Student: The target is an HTH hxlR-type domain-containing protein from Bacteroidota.

Target sequence: MSTYQRKTPLKNDCAIEKALHVISGKWKPAILSTLLQHNLRLKDIQQGLPEASKRALTQQLGEMLNDGLIQKKDFDVYPKRTEYSITPLGSKLVTVFESLTEFGENL

Starting minibinder: MTAKELFEALGKAQFEGRPREEIKAIAREAQRLVGVSPEKIERLDSNAKDPASLGFYVLYVVALLMRKMEQ

Folding the sequences together gives this model.
């Protein structure tokens, strides 16, 4: 059984190396699919992925934020509300995963 | 069901954290609607054995539905 290892993105990686770094993370497809319909709070994402630890989700959400795949919005209300949403770049990643699945079906 | 209805049903089931087999039933119906062969549906469905692989599977099916809805 392989162990998940998050590779640190290199500043000077070529485009394909950057893409391969960005797609690593076992919860990222599930996070993307839930965000395609609604902007969600962390607790909403956790509700849809109850087997994922809060630490793992927070780490992968942070990676996706840093990579520009999602964004978060802080509402100026009491109590404070923070929602995640998919970016245009994150939406493009959906078709990348679809293509990888189609490719894998031919192996 | 229509592609839009299946897209919404799949998203709702994910949001609610419904059991894997319930999510898969929606995903299989979505694939049949868009014309995926029964043999391919069985392979993709059977490979979704845990929460992480279910995420990959559902994202693929969502992508198919989104393309169908744009037609």
């Amino acid at each position: 059984m392989s162990t998940y290892q998050r590779k640190t993105p290199l500043k000077n990686d070529c485009a394909i190396e950057k893409a391969l770094h960005v797609i690593s993370g076992k919860w990222k497809p599930a996070i993307l699919s839930t965000l395609l319909q609604h902007n969600l709070r962390l607790k909403d994402i956790q509700q849809g992925l109850p087997e994922a630890s809060k630490r793992a989700l927070t780490q992968q959400l942070g990676e996706m934020l840093n990579d520009g795949l999602i964004q978060k919005k802080d509402f100026d209300v009491y109590p404070k509300r923070t929602e995640y949403s998919i970016t245009p770049l994150g939406s493009k990643l959906v078709t990348v995963f679809e293509s990888l699945t189609e490719f894998g079906e031919n192996l | 069901m229509t592609a839009k209805e299946l897209f919404e049903a799949l998203g709702k089931a994910q949001f609610e954290g419904r059991p894997r087999e319930e999510i898969k039933a929606i995903a299989r119906e979505a694939q049949r609607l868009v014309g995926v062969s029964p043999e391919k549906i069985e392979r993709l469905d059977s490979n979704a054995k845990d929460p992480a692989s279910l995420g990959f599977y559902v994202l693929y099916v969502v992508a198919l539905l989104m393309r169908k809805m744009e037609q």

Tutor: All the structures and binding outcomes here are computer predictions, not measurements.

Student: In the binder's first helix, Gln14 hydrogen-bonds to target Ser33 and rests against Thr34. What does Q14F do?

Tutor: This variant is predicted to bind far worse. The ring touches target Ala30, Ser33, Thr34 and Leu49, but the glutamine's hydrogen bond is gone, as is a backbone hydrogen bond between binder Phe15 and target Gln47. The added packing probably cannot replace a well-placed polar group.

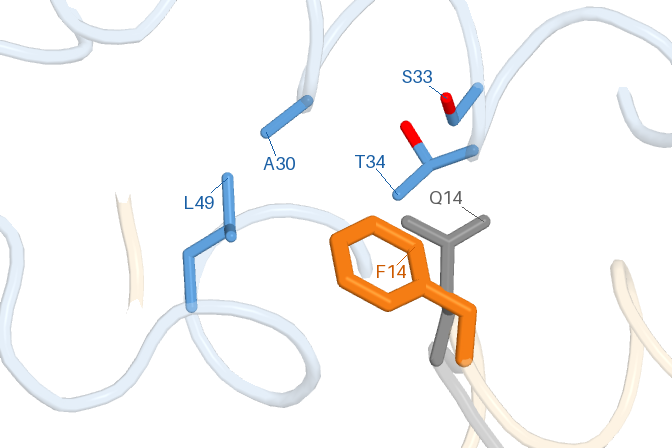
Q14F beside target Ala30, Ser33, Thr34 and Leu49, with the old side chain gray, the new one orange and target residues blue. Dashes in these pictures mark polar contacts in a single prediction; the text goes by what most predictions agree on, which may be fewer bonds.

Student: Binder Val58, in helix 4, only grazes target Ser33. How about V58A?

Tutor: The predicted effect is neutral, so the parent sequence stays. Alanine is just as marginal a neighbor to Ser33, though binder Val62 now meets target Leu36. The valine's extra bulk at 58 seems to contribute little.

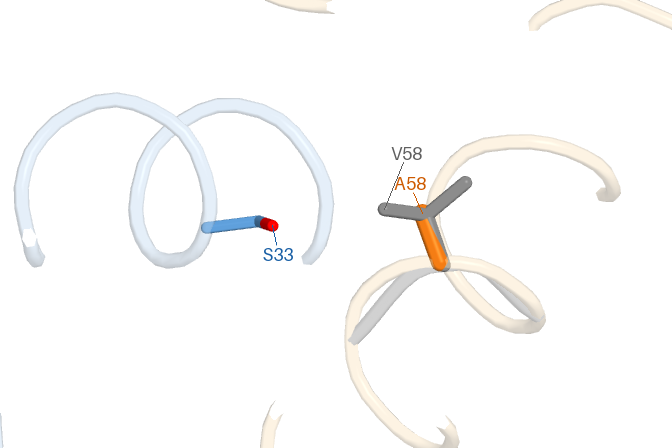
V58A beside target Ser33.

Student: Binder Phe7, in helix 1, lies against target Gln37 and shares a backbone hydrogen bond with it. What happens with F7K?

Tutor: The calculation disfavors it. Lysine keeps those contacts and adds a hydrogen bond to Gln37, while binder Gln14 loses its packing with target Thr34. Perhaps an exposed hydrogen bond, competing with water, is worth less than the ring's nonpolar surface.

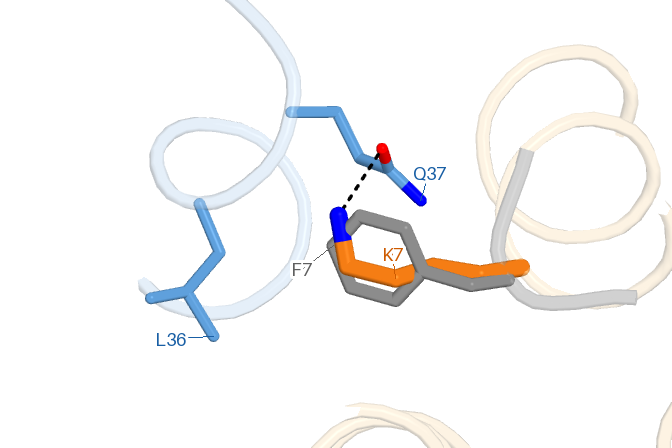
F7K with target Leu36 and Gln37.

Student: Next door, binder Glu8 hardly reaches target Gln37. What about E8P?

Tutor: It is expected to be a much weaker binder, and no reliable bound arrangement emerges. Proline lacks the backbone NH that a helix uses for hydrogen bonding, so it likely distorts helix 1.

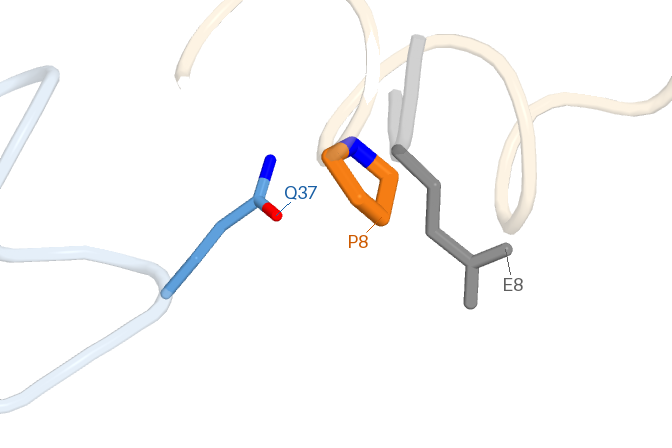
E8P laid onto the parent's pose, near target Gln37.

Student: Binder Pro51, in helix 4, sits against target Trp27 and Glu51. How does P51S fare?

Tutor: Predicted binding is about the same, and the substitution is not kept. Serine retains the packing and forms backbone and side-chain hydrogen bonds with target Glu51, which also gains a salt bridge to binder Arg20. The cost of stripping water from these groups may cancel the benefit.

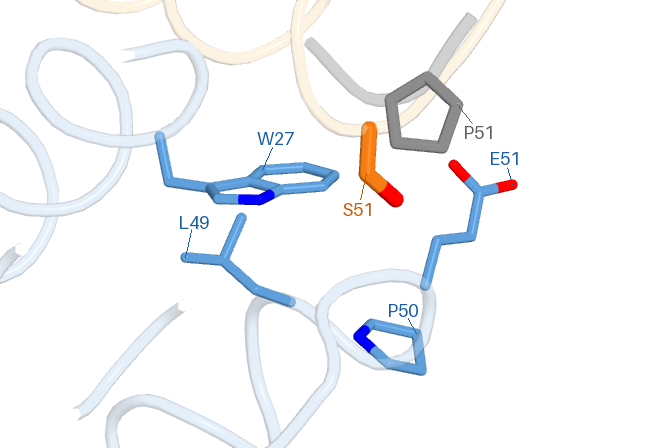
P51S among target Trp27, Leu49, Pro50 and Glu51.

Student: Further along that helix, binder Val62 just brushes target Leu36. What does V62A give?

Tutor: The predicted effect is positive, and V62A joins the parent sequence. Alanine itself still makes little contact, but binder Phe7 now reaches target Leu36. A smaller side chain may let the neighboring ring settle closer.

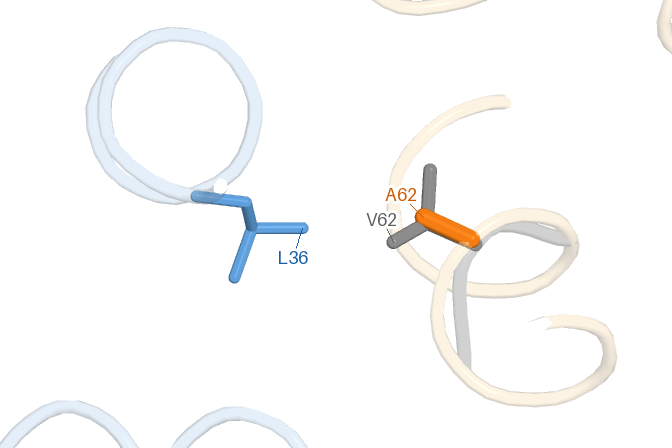
V62A next to target Leu36.

Student: With Ala62 in place, binder Gln14 hydrogen-bonds to target Ser33 and packs against Ser33 and Thr34. What does Q14F do in this background?

Tutor: Again the calculation strongly disfavors it. The ring contacts target Ala30, Ser33 and Thr34, and binder Gly55 and Leu59 gain backbone hydrogen bonds to Ser33. But the glutamine's bond disappears, along with the links from binder Phe7 to target Leu36 and binder Phe15 to target Gln47. The repeat suggests that the ring itself fits poorly here.

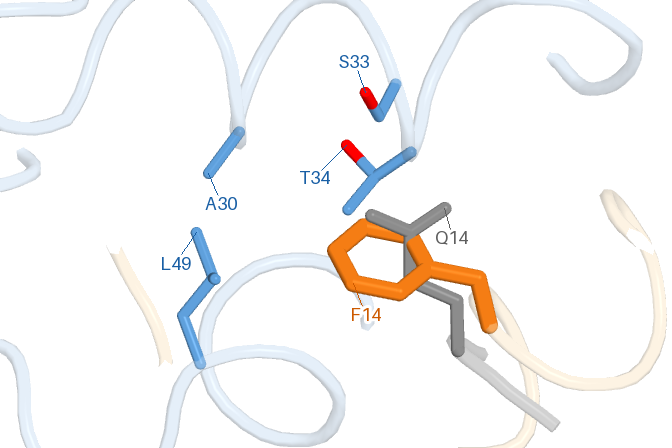
Q14F in the Ala62 background, with target Ala30, Ser33, Thr34 and Leu49.

Student: In helix 3, binder Lys40 forms a salt bridge with target Glu102. And K40Y?

Tutor: That substitution has a large negative predicted effect. Tyrosine finds no lasting partner, and binder Tyr60 also loses its hydrogen bond to Glu102. This acidic stretch of the target probably needs a positive charge opposite it.

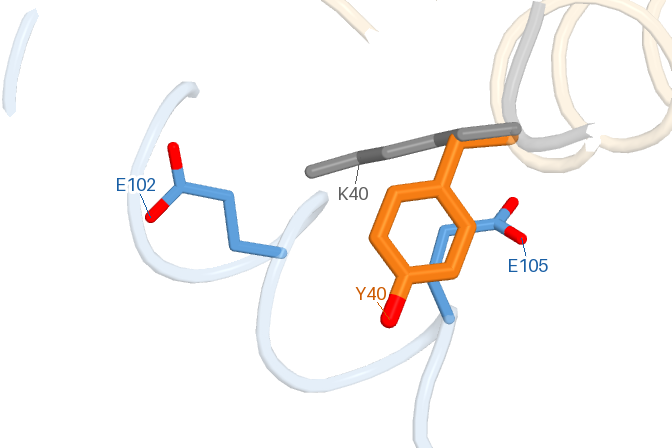
K40Y with target Glu102 and Glu105.

Student: Back at binder Pro51, which rests on target Trp27 and Glu51, what about P51Y?

Tutor: The variant is predicted to bind worse. Tyrosine touches target Trp27, Pro50 and Glu51, with a backbone hydrogen bond to the last, and binder Ala52 gains contact with Trp27. These gains don't explain the result, though a bulky ring may be awkward to accommodate here.

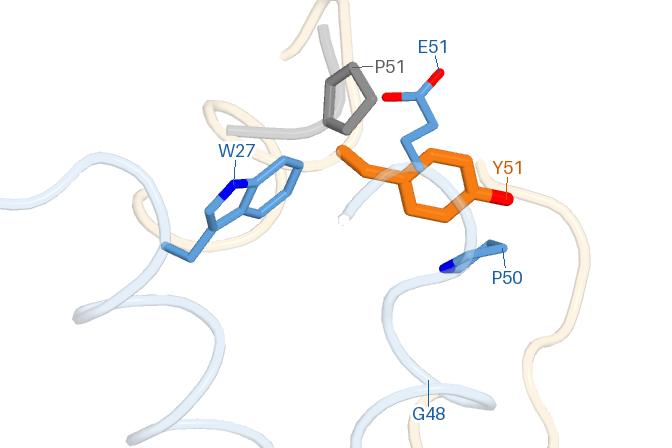
P51Y among target Trp27, Gly48, Pro50 and Glu51.

Student: Binder Leu59, in helix 4, nestles among target Pro29, Leu32, Ser33, Val94 and Phe97. What comes of L59A?

Tutor: A far weaker binder is expected, with no trustworthy placement on the target. Those residues form a mostly hydrophobic pocket, and alanine's methyl group presumably leaves it largely empty.

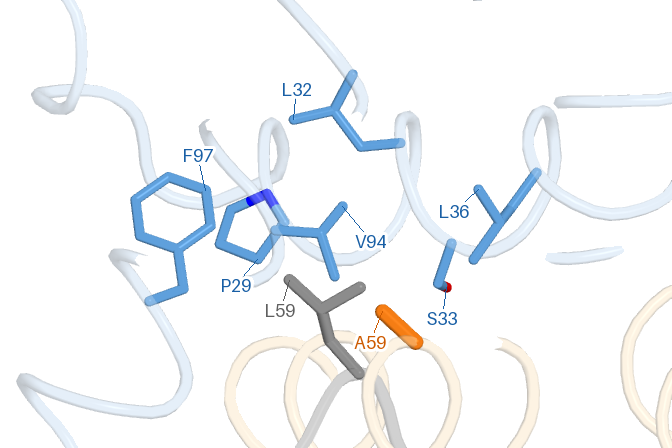
L59A with target Pro29, Leu32, Ser33, Leu36, Val94 and Phe97.

Student: And L59F, replacing the same leucine in that pocket?

Tutor: It too is predicted to bind far worse, and its bound position is uncertain. Phenylalanine is hydrophobic but larger, flatter and more rigid. Together, these variants suggest that the pocket selects for size and shape as well as greasiness.

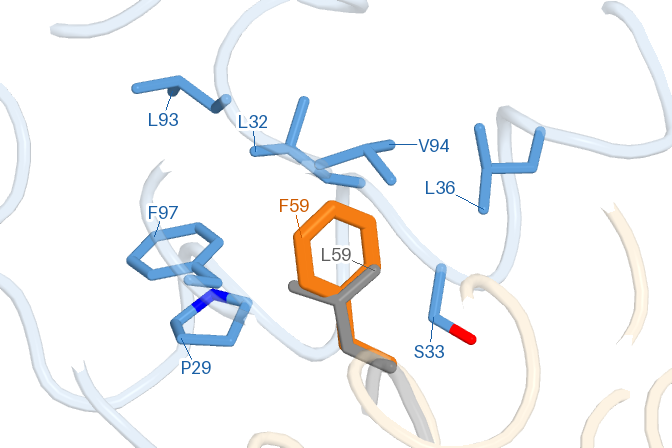
L59F with target Pro29, Leu32, Ser33, Leu36, Leu93, Val94 and Phe97.

Student: Binder Phe15, in helix 1, leans on target Leu40 and Asp44 and has a backbone hydrogen bond with Gln47. What does F15R do?

Tutor: The calculation favors it, so F15R is carried forward with V62A. Arginine hydrogen-bonds to target His38 and lies along His38 and Leu40, giving up the Asp44 and Gln47 contacts. Its long stem and polar tip probably suit this partly polar patch better than a ring does. No salt bridge with Asp44 appears.

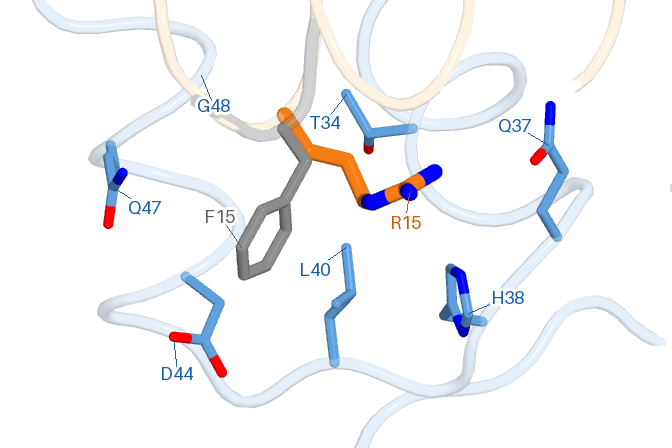
F15R among target Thr34, Gln37, His38, Leu40, Asp44, Gln47 and Gly48.

Student: Binder Phe7 now covers target Leu36 and Gln37, keeping its backbone hydrogen bond with Gln37. How about F7P?

Tutor: The predicted effect is strongly negative. The backbone bond survives, but the packing is lost, and proline may also strain the helix. As with F7K, hydrogen bonding seems unable to stand in for the ring.

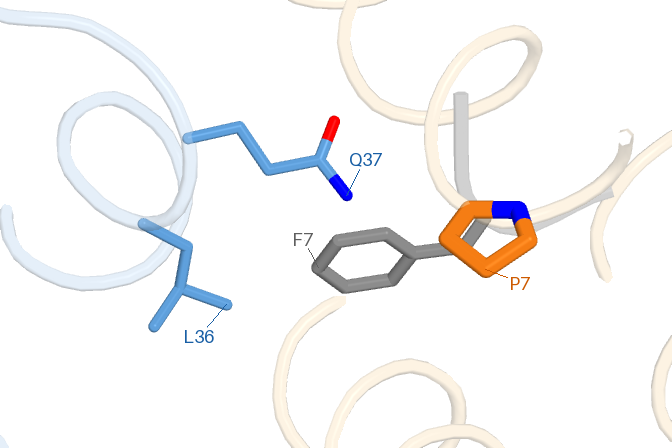
F7P beside target Leu36 and Gln37.

Student: Binder Pro51 still contacts target Trp27 and Glu51. What happens with P51G?

Tutor: This variant is expected to be a stronger binder and becomes the parent sequence. Glycine trades the packing for a backbone hydrogen bond with target Glu51. Binder Arg20 forms a salt bridge to that glutamate and binder Arg15 gains a backbone hydrogen bond with target Gln47, while binder Met66 leaves target Leu36. Serine makes similar bonds to Glu51 without benefit in an earlier background, so glycine's small size or backbone freedom may be what matters.

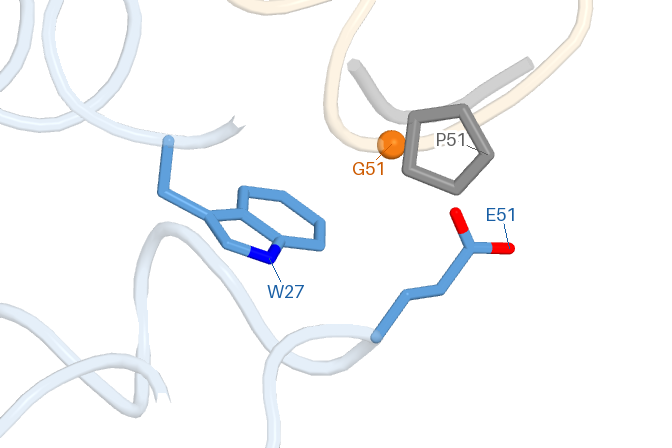
P51G with target Trp27 and Glu51.

Student: Binder Gly55, in helix 4, only skims target Pro29, Ala30 and Ser33. What about G55M?

Tutor: It is heavily disfavored by the calculation. Methionine reaches target Ala30 and Leu49, and binder Met66 regains target Leu36, but binder Leu59 loses touch with target Leu32. The new side chain may act as a wedge that loosens the leucine in its pocket.

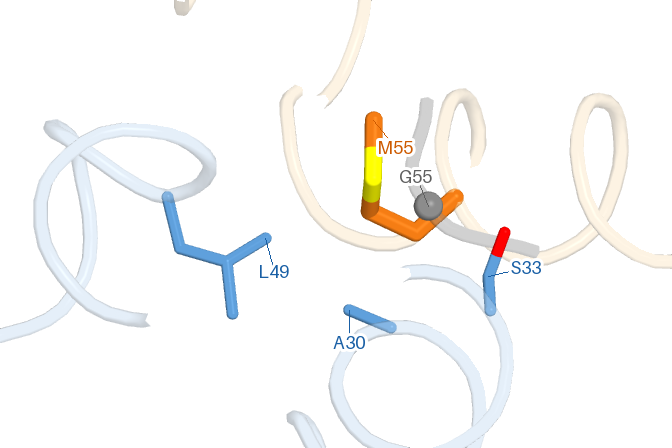
G55M near target Ala30, Ser33 and Leu49.

Student: Binder Ala62 has only a glancing contact with target Leu36. How does A62F fare?

Tutor: Predicted binding is far worse. The ring lands on target Gly48, and binder Phe7 comes away from target Leu36, which suggests that the binder shifts to make room. That fits the preference for alanine over valine here.

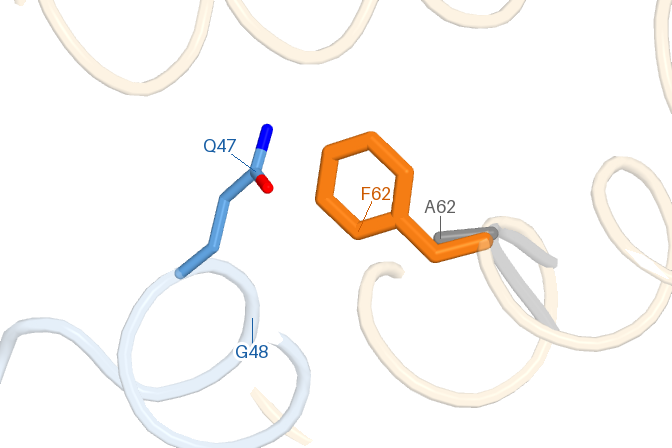
A62F, with the parent binder laid onto the variant's pose, near target Gln47 and Gly48.

Student: Which design comes out best overall?

Tutor: The one carrying V62A, F15R and P51G. It is predicted to bind far better than the starting design, and its interface is modelled with confidence.

Final sequence: MTAKELFEALGKAQREGRPREEIKAIAREAQRLVGVSPEKIERLDSNAKDGASLGFYVLYVAALLMRKMEQ

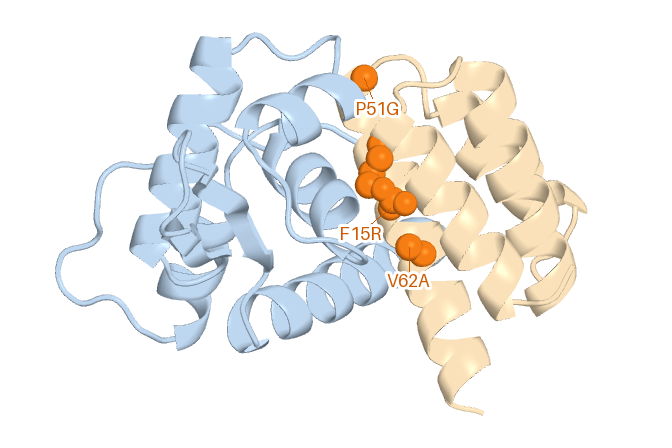
The final complex, with the target pale blue, the binder pale orange and the substitutions F15R, P51G and V62A as orange spheres.

Student: So what does this target want from a binder?

Tutor: The predictions favor a leucine at binder position 59, filling the pocket of target Pro29, Leu32, Ser33, Val94 and Phe97, with binder Phe56 alongside on Pro29 and Phe97. Nearby on helix 4 they favor small residues, Gly51, Gly55 and Ala62, which probably allow a close approach.

On binder helix 1, they favor an aromatic Phe7 against target Leu36 and Gln37, a polar Gln14 bonding to target Ser33, and Arg15 reaching target His38 and Leu40.

The target's glutamates are met by positive binder residues: Lys40 pairs with Glu102, Arg43 with Glu105, Arg67 with Glu98 and Arg20 with Glu51. Binder Tyr60 also hydrogen-bonds to Glu102. Of these, only Lys40 is probed by a substitution, so the others, like Phe56, rest on modelled contacts alone.

The predictions argue against proline at binder positions 7 and 8, bulky side chains at 51, 55 and 62, aromatic rings in place of Gln14 or Lys40, and shrinking or enlarging Leu59. Extra contacts alone are a poor guide, since several variants gain them and are still predicted to bind worse.